# A nanobody against L-dopachrome isomerase

The target was L-dopachrome isomerase from Valvatida, an order of sea stars, and the sequence may represent one domain of it. The binding site consisted of helical surfaces and neighboring loops.

Target sequence: MPILEIQTNLNADALPSDFCVKLVEMSASIFKRPKHAMLVALSTDERLYAGVDGTDPVFLMRVINADAFEDADENRQTIKALSDFLSGEIGVPEKSIRIILVNAPSTCVGISEGLLADVIQERQRASNTKPPSQE

Starting nanobody: QVQLQESGGGLVQAGGSLRLSCKASGINVSGGSFTWYRQAPGKERELVALILRKGITFTVDSVKGRFTISRDNVQNTVYLEMNNLKPEDTAVYYCNAWNARAARTYWGQGTQVTVSS

Modelled complex:
């Protein structure tokens, strides 16, 4: 399950009321997951220090996904898509936006069915025994 | 003073096409992000497509390849070109604008799209 954690020193009113809705839809498409598998955690009005006087706007997004982000070419595309969205929705300079992609090993992720690593292994076994899909 | 007026809806048979227009007044379409939402009876409103201030576009997976969002800065209008329409596309379509500098959201009144099988 991808998790998008956002910390910003911007006030909540500086973002549209549907900011999280838009982010979920776009990120679900980027990660090829259903939108209900996305979790957005938005924290505004944070005490964040940046720039010469410590007052520059900051918009920090961490994207946490299991066994992910190992291909730099794919990561460039993901970061560009997220950065384009954020810069289009936020009234701050693009240099104020930081995106960090965080791999969470599936051996460290729990879901409703149990440990994600075990669930992935079981899905792979089931897929290998399924009949070929029809055209 | 800001107004968004949708038009171009109507009744169309499955497989057909429509182009929705969102005419803006009081703001420039180049200065904000615009989103098409739709709401079918008894369902929650859902995002369909958006165009960012920088001109980059996004469409949701259920309409990808069939719907295209665009804007015309001269006409001050945002469009939703809808092709290969399906009965599940039946909904009221709403235009939404977000102006980040003003921190303001604006909604249109909606236009009905009905796709018959």
């Amino acid at each position: 399950m991808p998790i998008l954690e956002i910390q910003t020193n911007l006030n909540a009113d500086a973002l549209p009321s549907d900011f999280c809705v838009k982010l979920v839809e776009m990120s679900a498409s980027i990660f090829k997951r259903p939108k209900h598998a996305m979790l957005v955690a938005l924290s505004t009005d944070e005490r964040l220090y940046a720039g010469v006087d410590g007052t520059d706007p900051v918009f920090l997004m961490r994207v946490i996904n299991a066994d992910a982000f190992e291909d730099a070419d794919e990561n460039r595309q993901t970061i560009k898509a997220l950065s384009d969205f954020l810069s289009g929705e936020i009234g701050v300079p693009e240099k104020s936006i930081r995106i960090i992609l965080v791999n969470a090993p599936s051996t460290c992720v729990g879901i409703s069915e149990g440990l994600l690593a075990d669930v992935i292994q079981e899905r792979q076994r089931a897929s290998n025994t399924k009949p070929p899909s029809q055209e | 003073q800001v107004q968004l007026q949708e038009s171009g809806g109507g009744l169309v048979q499955a497989g057909g096409s429509l182009r929705l227009s969102c005419k803006a007044s009081g703001i420039n379409v180049s200065g904000g992000s615009f989103t098409w939402y739709r709401q079918a009876p008894g369902k929650e409103r859902e995002l369909v497509a958006l165009i960012l201030r920088k001109g980059i576009t996004f469409t949701v997976d259920s309409v990808k390849g069939r719907f295209t969002i665009s804007r015309d800065n001269v006409q001050n209008t945002v469009y939703l070109e809808m092709n290969n329409l399906k009965p599940e596309d039946t909904a009221v379509y709403y235009c939404n604008a977000w102006n980040a500098r003003a921190a303001r959201t604006y909604w249109g009144q909606g236009t009905q799209v009905t796709v018959s099988s």

Residues were numbered sequentially along each chain, without an antibody numbering scheme. All structures and binding effects were computed, not measured, and may be mistaken. Each candidate carried substitutions in the nanobody and was compared with the parent sequence, the best design up to that point.

## CDR2 and the flanking loops

The first candidate, I56H with T105F, was predicted to weaken binding greatly. In CDR2, His56 kept isoleucine's packing against target Asp84 and added a hydrogen bond. In CDR3, Phe105 reached target Pro16 and Asp18, where threonine had no steady contact. Binder Ala100 gained target Ile90, but binder Leu52 lost Glu89 and binder Trp98 lost Ala14. New contacts may have come at the expense of existing ones.

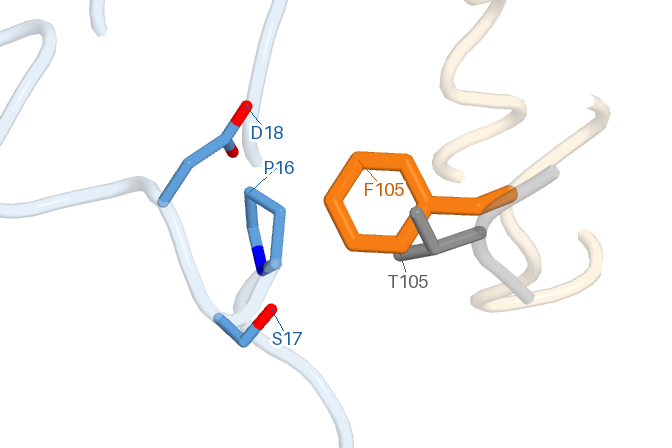
T105F beside target Pro16, Ser17 and Asp18, with the old side chain gray, the new one orange and target residues blue. These views use one predicted model apiece and draw its polar contacts as dashes; the description keeps to bonds found in a majority of the models.

L52N with N96R was expected to give a much weaker binder. Leu52 in CDR2 had packed against target Phe85, Gly88 and Glu89, while Asn96 in CDR3 only grazed target Asp18. The variant could not be placed reliably, although a polar amide plausibly made a poor partner for the Phe85 ring.

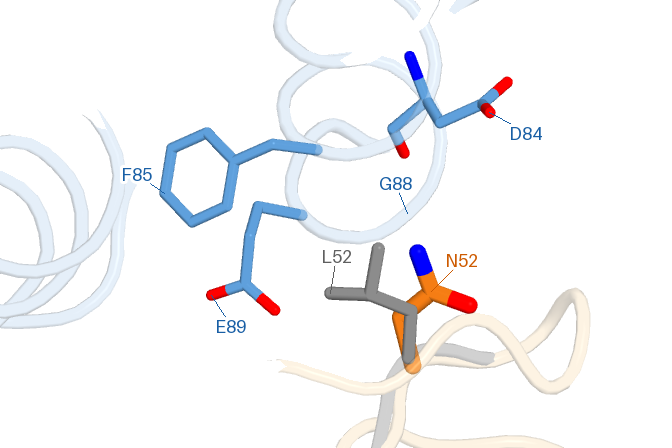
L52N, laid onto the parent's pose, near target Phe85, Gly88 and Glu89.

By the model, T35I with F58L was far less likely to bind. Thr35 in CDR1 had brushed target Lys22, and Phe58 in CDR2 had covered target Glu25, Met26 and Ser29. No dependable arrangement emerged. Leucine may have been too small to replace the ring on this helix.

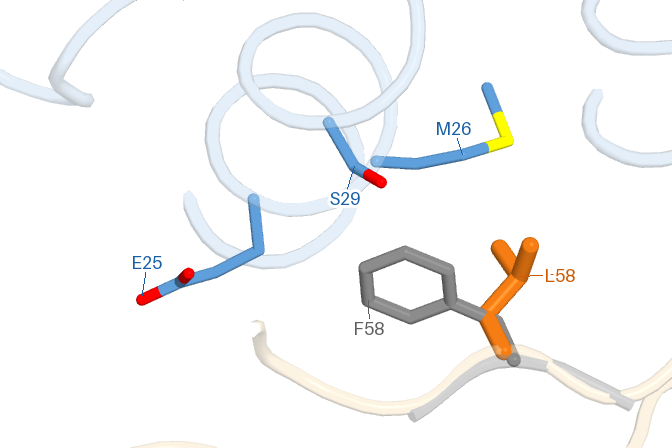
F58L, laid onto the parent's pose, near target Glu25, Met26 and Ser29.

Pairing R53F with A103N was predicted to diminish binding sharply. Arg53 in CDR2 had hydrogen-bonded to the backbone of target Ser87, which a phenylalanine side chain cannot do, and Ala103 in CDR3 had scarcely reached target Asp13. The variant's placement was uncertain, leaving the cause unresolved.

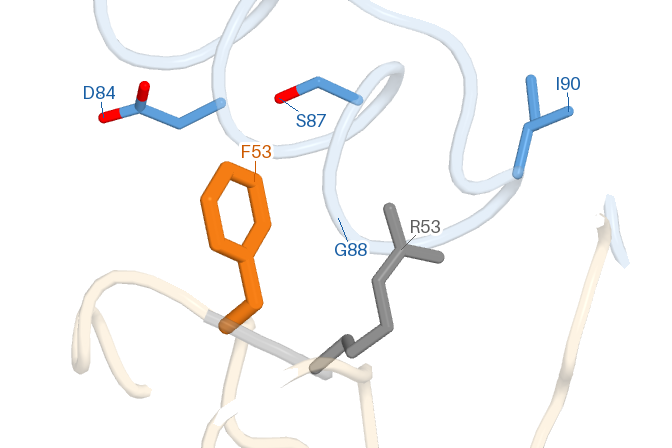
R53F near target Asp84, Ser87, Gly88 and Ile90.

The candidate with K54R and N96R was expected to be a far weaker binder. In CDR2, Arg54 lost lysine's hydrogen bond to target Ser87, kept the salt bridge to Glu94 and added one to Asp84. Arg96 gained a hydrogen bond to target Ser17 and a salt bridge to Asp18. These contacts did not explain the decline, though both N96R candidates had now fared badly.

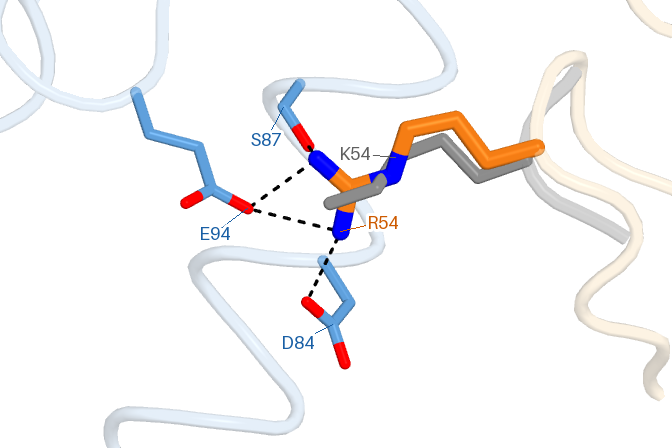
K54R near target Asp84, Ser87 and Glu94.

## The CDR3 edge and the CDR2 tip

G32L with T105E was predicted to strengthen binding. Position 32 in CDR1 had no steady target contact before or after. Glu105 made a new hydrogen bond to target Ser17, despite lying near the like-charged Asp18. Binder Arg53 and Ala100 also gained packing against target Gly88 and Ile90, respectively. This candidate became the parent sequence.

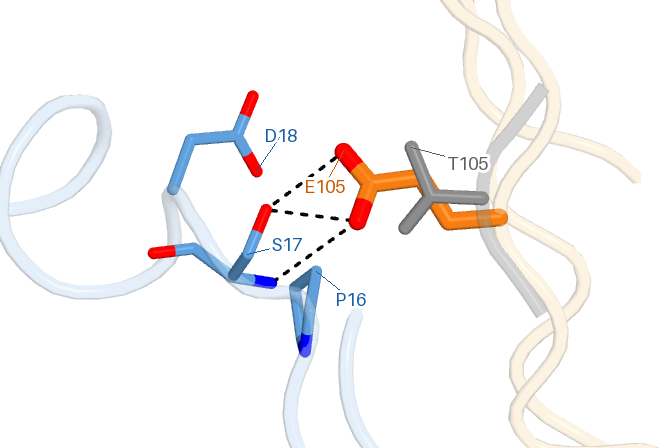
T105E near target Pro16, Ser17 and Asp18.

R53M with the reversion E105T was less likely to bind, by the model. Met53 still rested on target Gly88, now joined by binder Leu52, but lost the hydrogen bond to the Ser87 backbone. Thr105 gave up the bond to target Ser17. Either loss could have mattered.

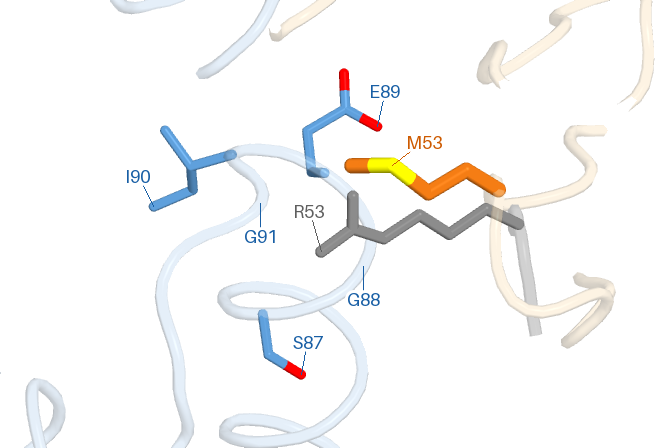
R53M beside the target stretch from Ser87 to Gly91.

Combining S33L with R53Y was predicted to weaken binding. Ser33 in CDR1 had hydrogen-bonded to target Glu89, but the nanobody now adopted a different pose. Leu33 lay against target Gln77, Lys80 and Ala81. Tyr53 left Ser87 and Gly88 for target Asp71, Asp73, Glu74 and Gln77. The bulkier residues may have fitted poorly at the original site.

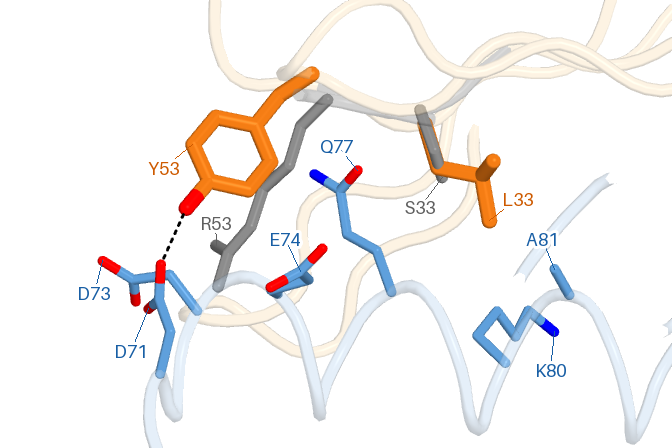
R53Y and S33L, with the old binder laid onto the new pose, near target Asp71, Glu74, Gln77 and Lys80.

## Around target Phe85 and Glu89

A much weaker binder was expected from L52A with E105T. Alanine hardly reached target Phe85, where leucine had packed, although binder Leu50 gained contact with the ring. Thr105 again lacked the bond to target Ser17. The larger decline than in the other E105T candidate suggested that position 52 needed more than a methyl group.

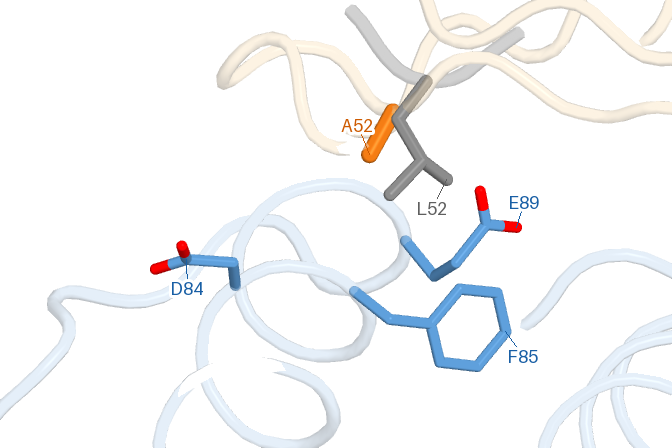
L52A near target Asp84, Phe85 and Glu89.

S33G with W98L was predicted to diminish binding greatly. Glycine removed the hydroxyl that bonded to target Glu89. Trp98 in CDR3 had spanned target Ala14, Leu15, Pro16 and Glu89 and hydrogen-bonded to the Glu89 backbone. Leucine offered neither that breadth nor a side-chain donor, and no reliable complex was found.

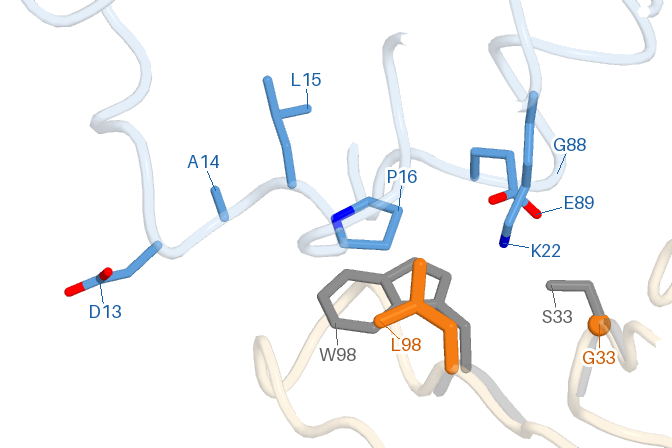
W98L and S33G, laid onto the parent's pose, near target Ala14, Leu15, Pro16 and Glu89.

The model rated L50T with L52D far less likely to bind. In CDR2, Leu50 had lightly touched target Lys22, Met26 and Phe85, whereas threonine grazed only Lys22. Asp52 lost Phe85 and sat near target Asp84, probably an unwelcome pairing of negative charges. Binder Arg53 also lost its packing on target Gly88, and gains by binder Thr35 and Val60 did not compensate.

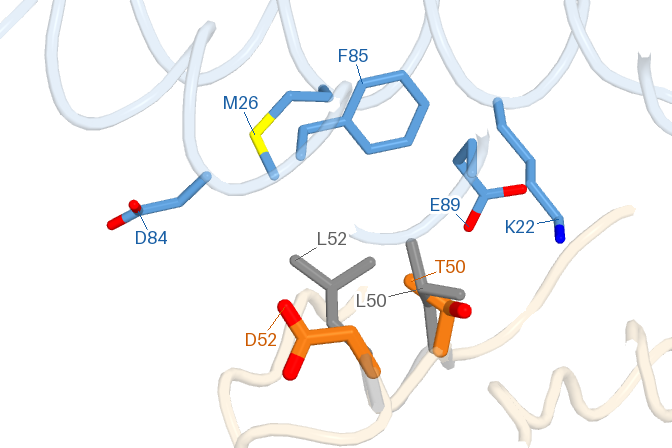
L52D and L50T near target Lys22, Met26, Asp84 and Phe85.

S33N with A103D was predicted to weaken binding severely. The parent's Ser33 bonded to target Glu89, and its Ala103 skimmed target Asp13 and Ala14. The variant had no trustworthy pose. Asparagine may have been too large, or the new aspartate may have been repelled by Asp13.

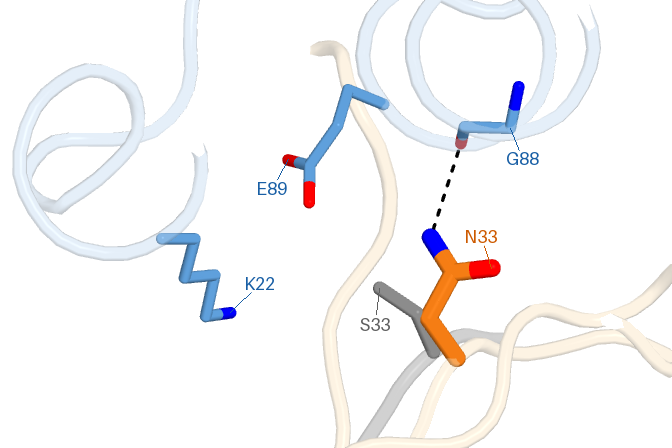
S33N near target Lys22, Gly88 and Glu89.

L52T with R53S was predicted to leave binding about the same, and the parent sequence was retained. Threonine preserved packing against target Phe85, presumably helped by its methyl-bearing branch. Ser53 lost the bond to target Ser87 and only brushed Gly88, so that bond appeared dispensable in this combination.

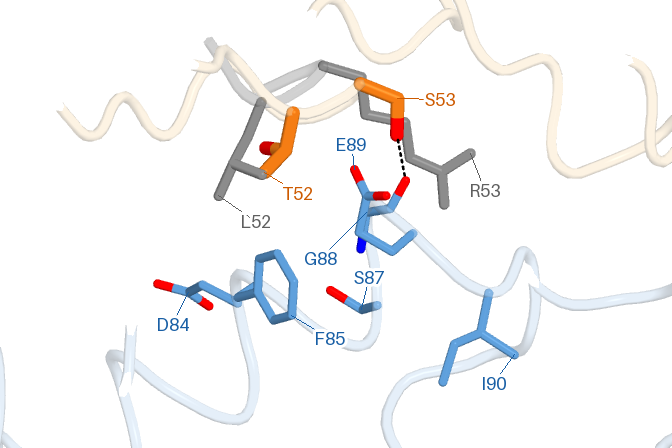
L52T and R53S near target Phe85, Ser87 and Gly88.

## CDR1 and the base of CDR3

F34V with N96G was expected to make a stronger binder. Neither Val34 in CDR1 nor Gly96 contacted the target steadily. Phe34 had not either, and Asn96 had only grazed target Asp18 and Lys22. Binder Ser33, however, gained a hydrogen bond to the backbone of target Gly88, so the smaller residues may have let the loops settle differently. This became the parent sequence.

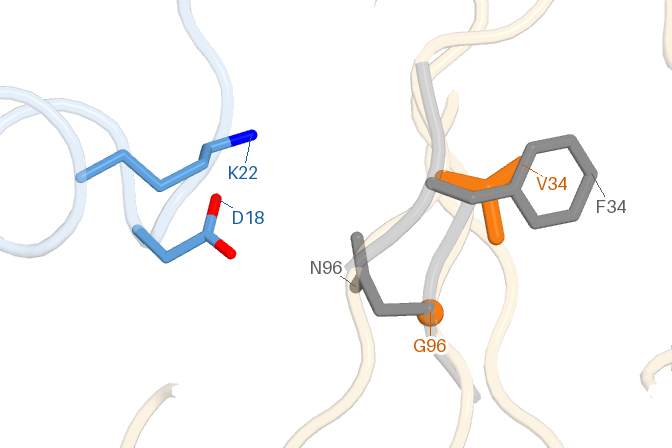
N96G and F34V with target Asp18 and Lys22.

By the model, S33F with A103Q was much less likely to bind. Phenylalanine removed the hydroxyl from a position that bonded to target Gly88 and Glu89, while glutamine added bulk beside target Asp13 and Ala14. The complex could not be modelled with confidence. Every replacement of Ser33 had accompanied a predicted decline, though none was tested alone.

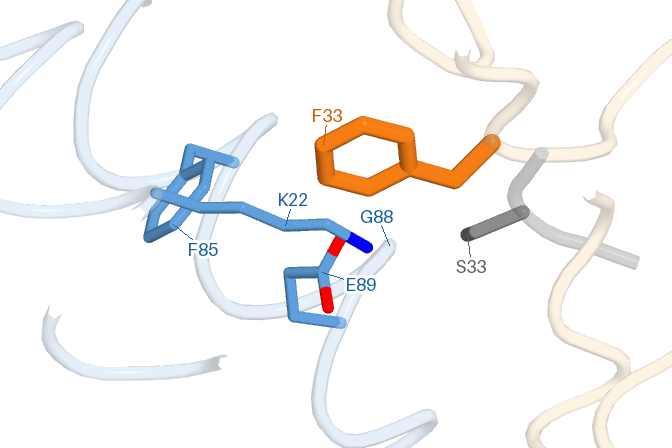
S33F near target Phe85, Gly88 and Glu89.

## The nonpolar side chains of the binding face

L50E with W98R was predicted to diminish binding steeply. Leu50 had packed against target Lys22, and Trp98 against target Ala14, Leu15, Pro16 and Glu89. Although the new charges were opposite to those of Lys22 and Glu89, no credible pose resulted. Charge pairing apparently could not replace the packing.

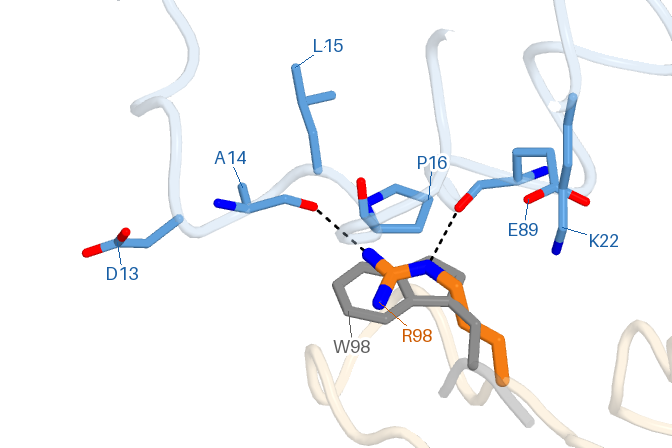
W98R near target Ala14, Leu15, Pro16 and Glu89.

L52T with I56F was predicted to boost binding. Thr52 kept target Phe85 and exchanged Glu89 for Gly88. Where Ile56 had packed only on target Asp84, Phe56 also reached Met26, Ala81 and Phe85, a largely nonpolar patch suited to its ring. Binder Lys54 gained packing on target Ser87, and framework Asp61 a hydrogen bond to target Ser29. Since L52T had appeared in a neutral pair, Phe56 was the likelier contributor, though it was not isolated. Both substitutions were kept.

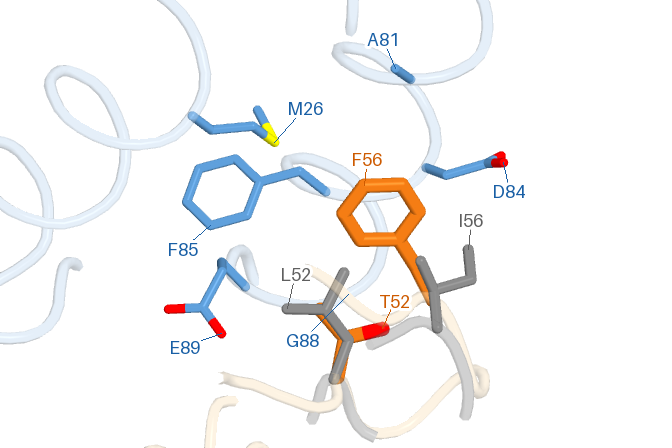
L52T and I56F near target Met26, Ala81, Asp84 and Phe85.

## What the target asked of a binder

That candidate was the best overall, carrying G32L, F34V, L52T, I56F, N96G and T105E. It had a confidently modelled interface and was expected to be a far stronger binder than the starting design.

Final nanobody: QVQLQESGGGLVQAGGSLRLSCKASGINVSGLSVTWYRQAPGKERELVALITRKGFTFTVDSVKGRFTISRDNVQNTVYLEMNNLKPEDTAVYYCGAWNARAAREYWGQGTQVTVSS

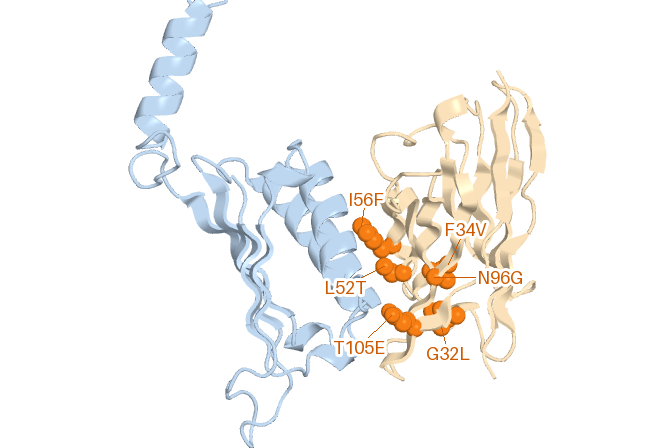
The final complex, with the target pale blue, the binder pale orange and side chains that differ from the start as orange spheres.

Because substitutions came in pairs, individual preferences remained inferences. The predictions favored aromatic cover from binder Trp98 over target Ala14 to Pro16, Phe58 over Glu25, Met26 and Ser29, and Phe56 over Met26, Ala81 and Phe85. Target Phe85 also suited leucine at binder position 50 and leucine or threonine at 52.

Among polar contacts, they favored a small hydroxyl at binder position 33 for target Gly88 and Glu89, lysine at 54 for Glu94, and glutamate at 105 for Ser17. Framework Tyr37, Leu47 and Asp61 met target Asp18, Lys22 and Ser29 but were never varied.

The predictions argued against replacing Ser33 or Trp98, shrinking Phe58, putting acidic residues at 50 or 52, and placing aromatic rings at 53 or arginine at 96, even where it formed a salt bridge.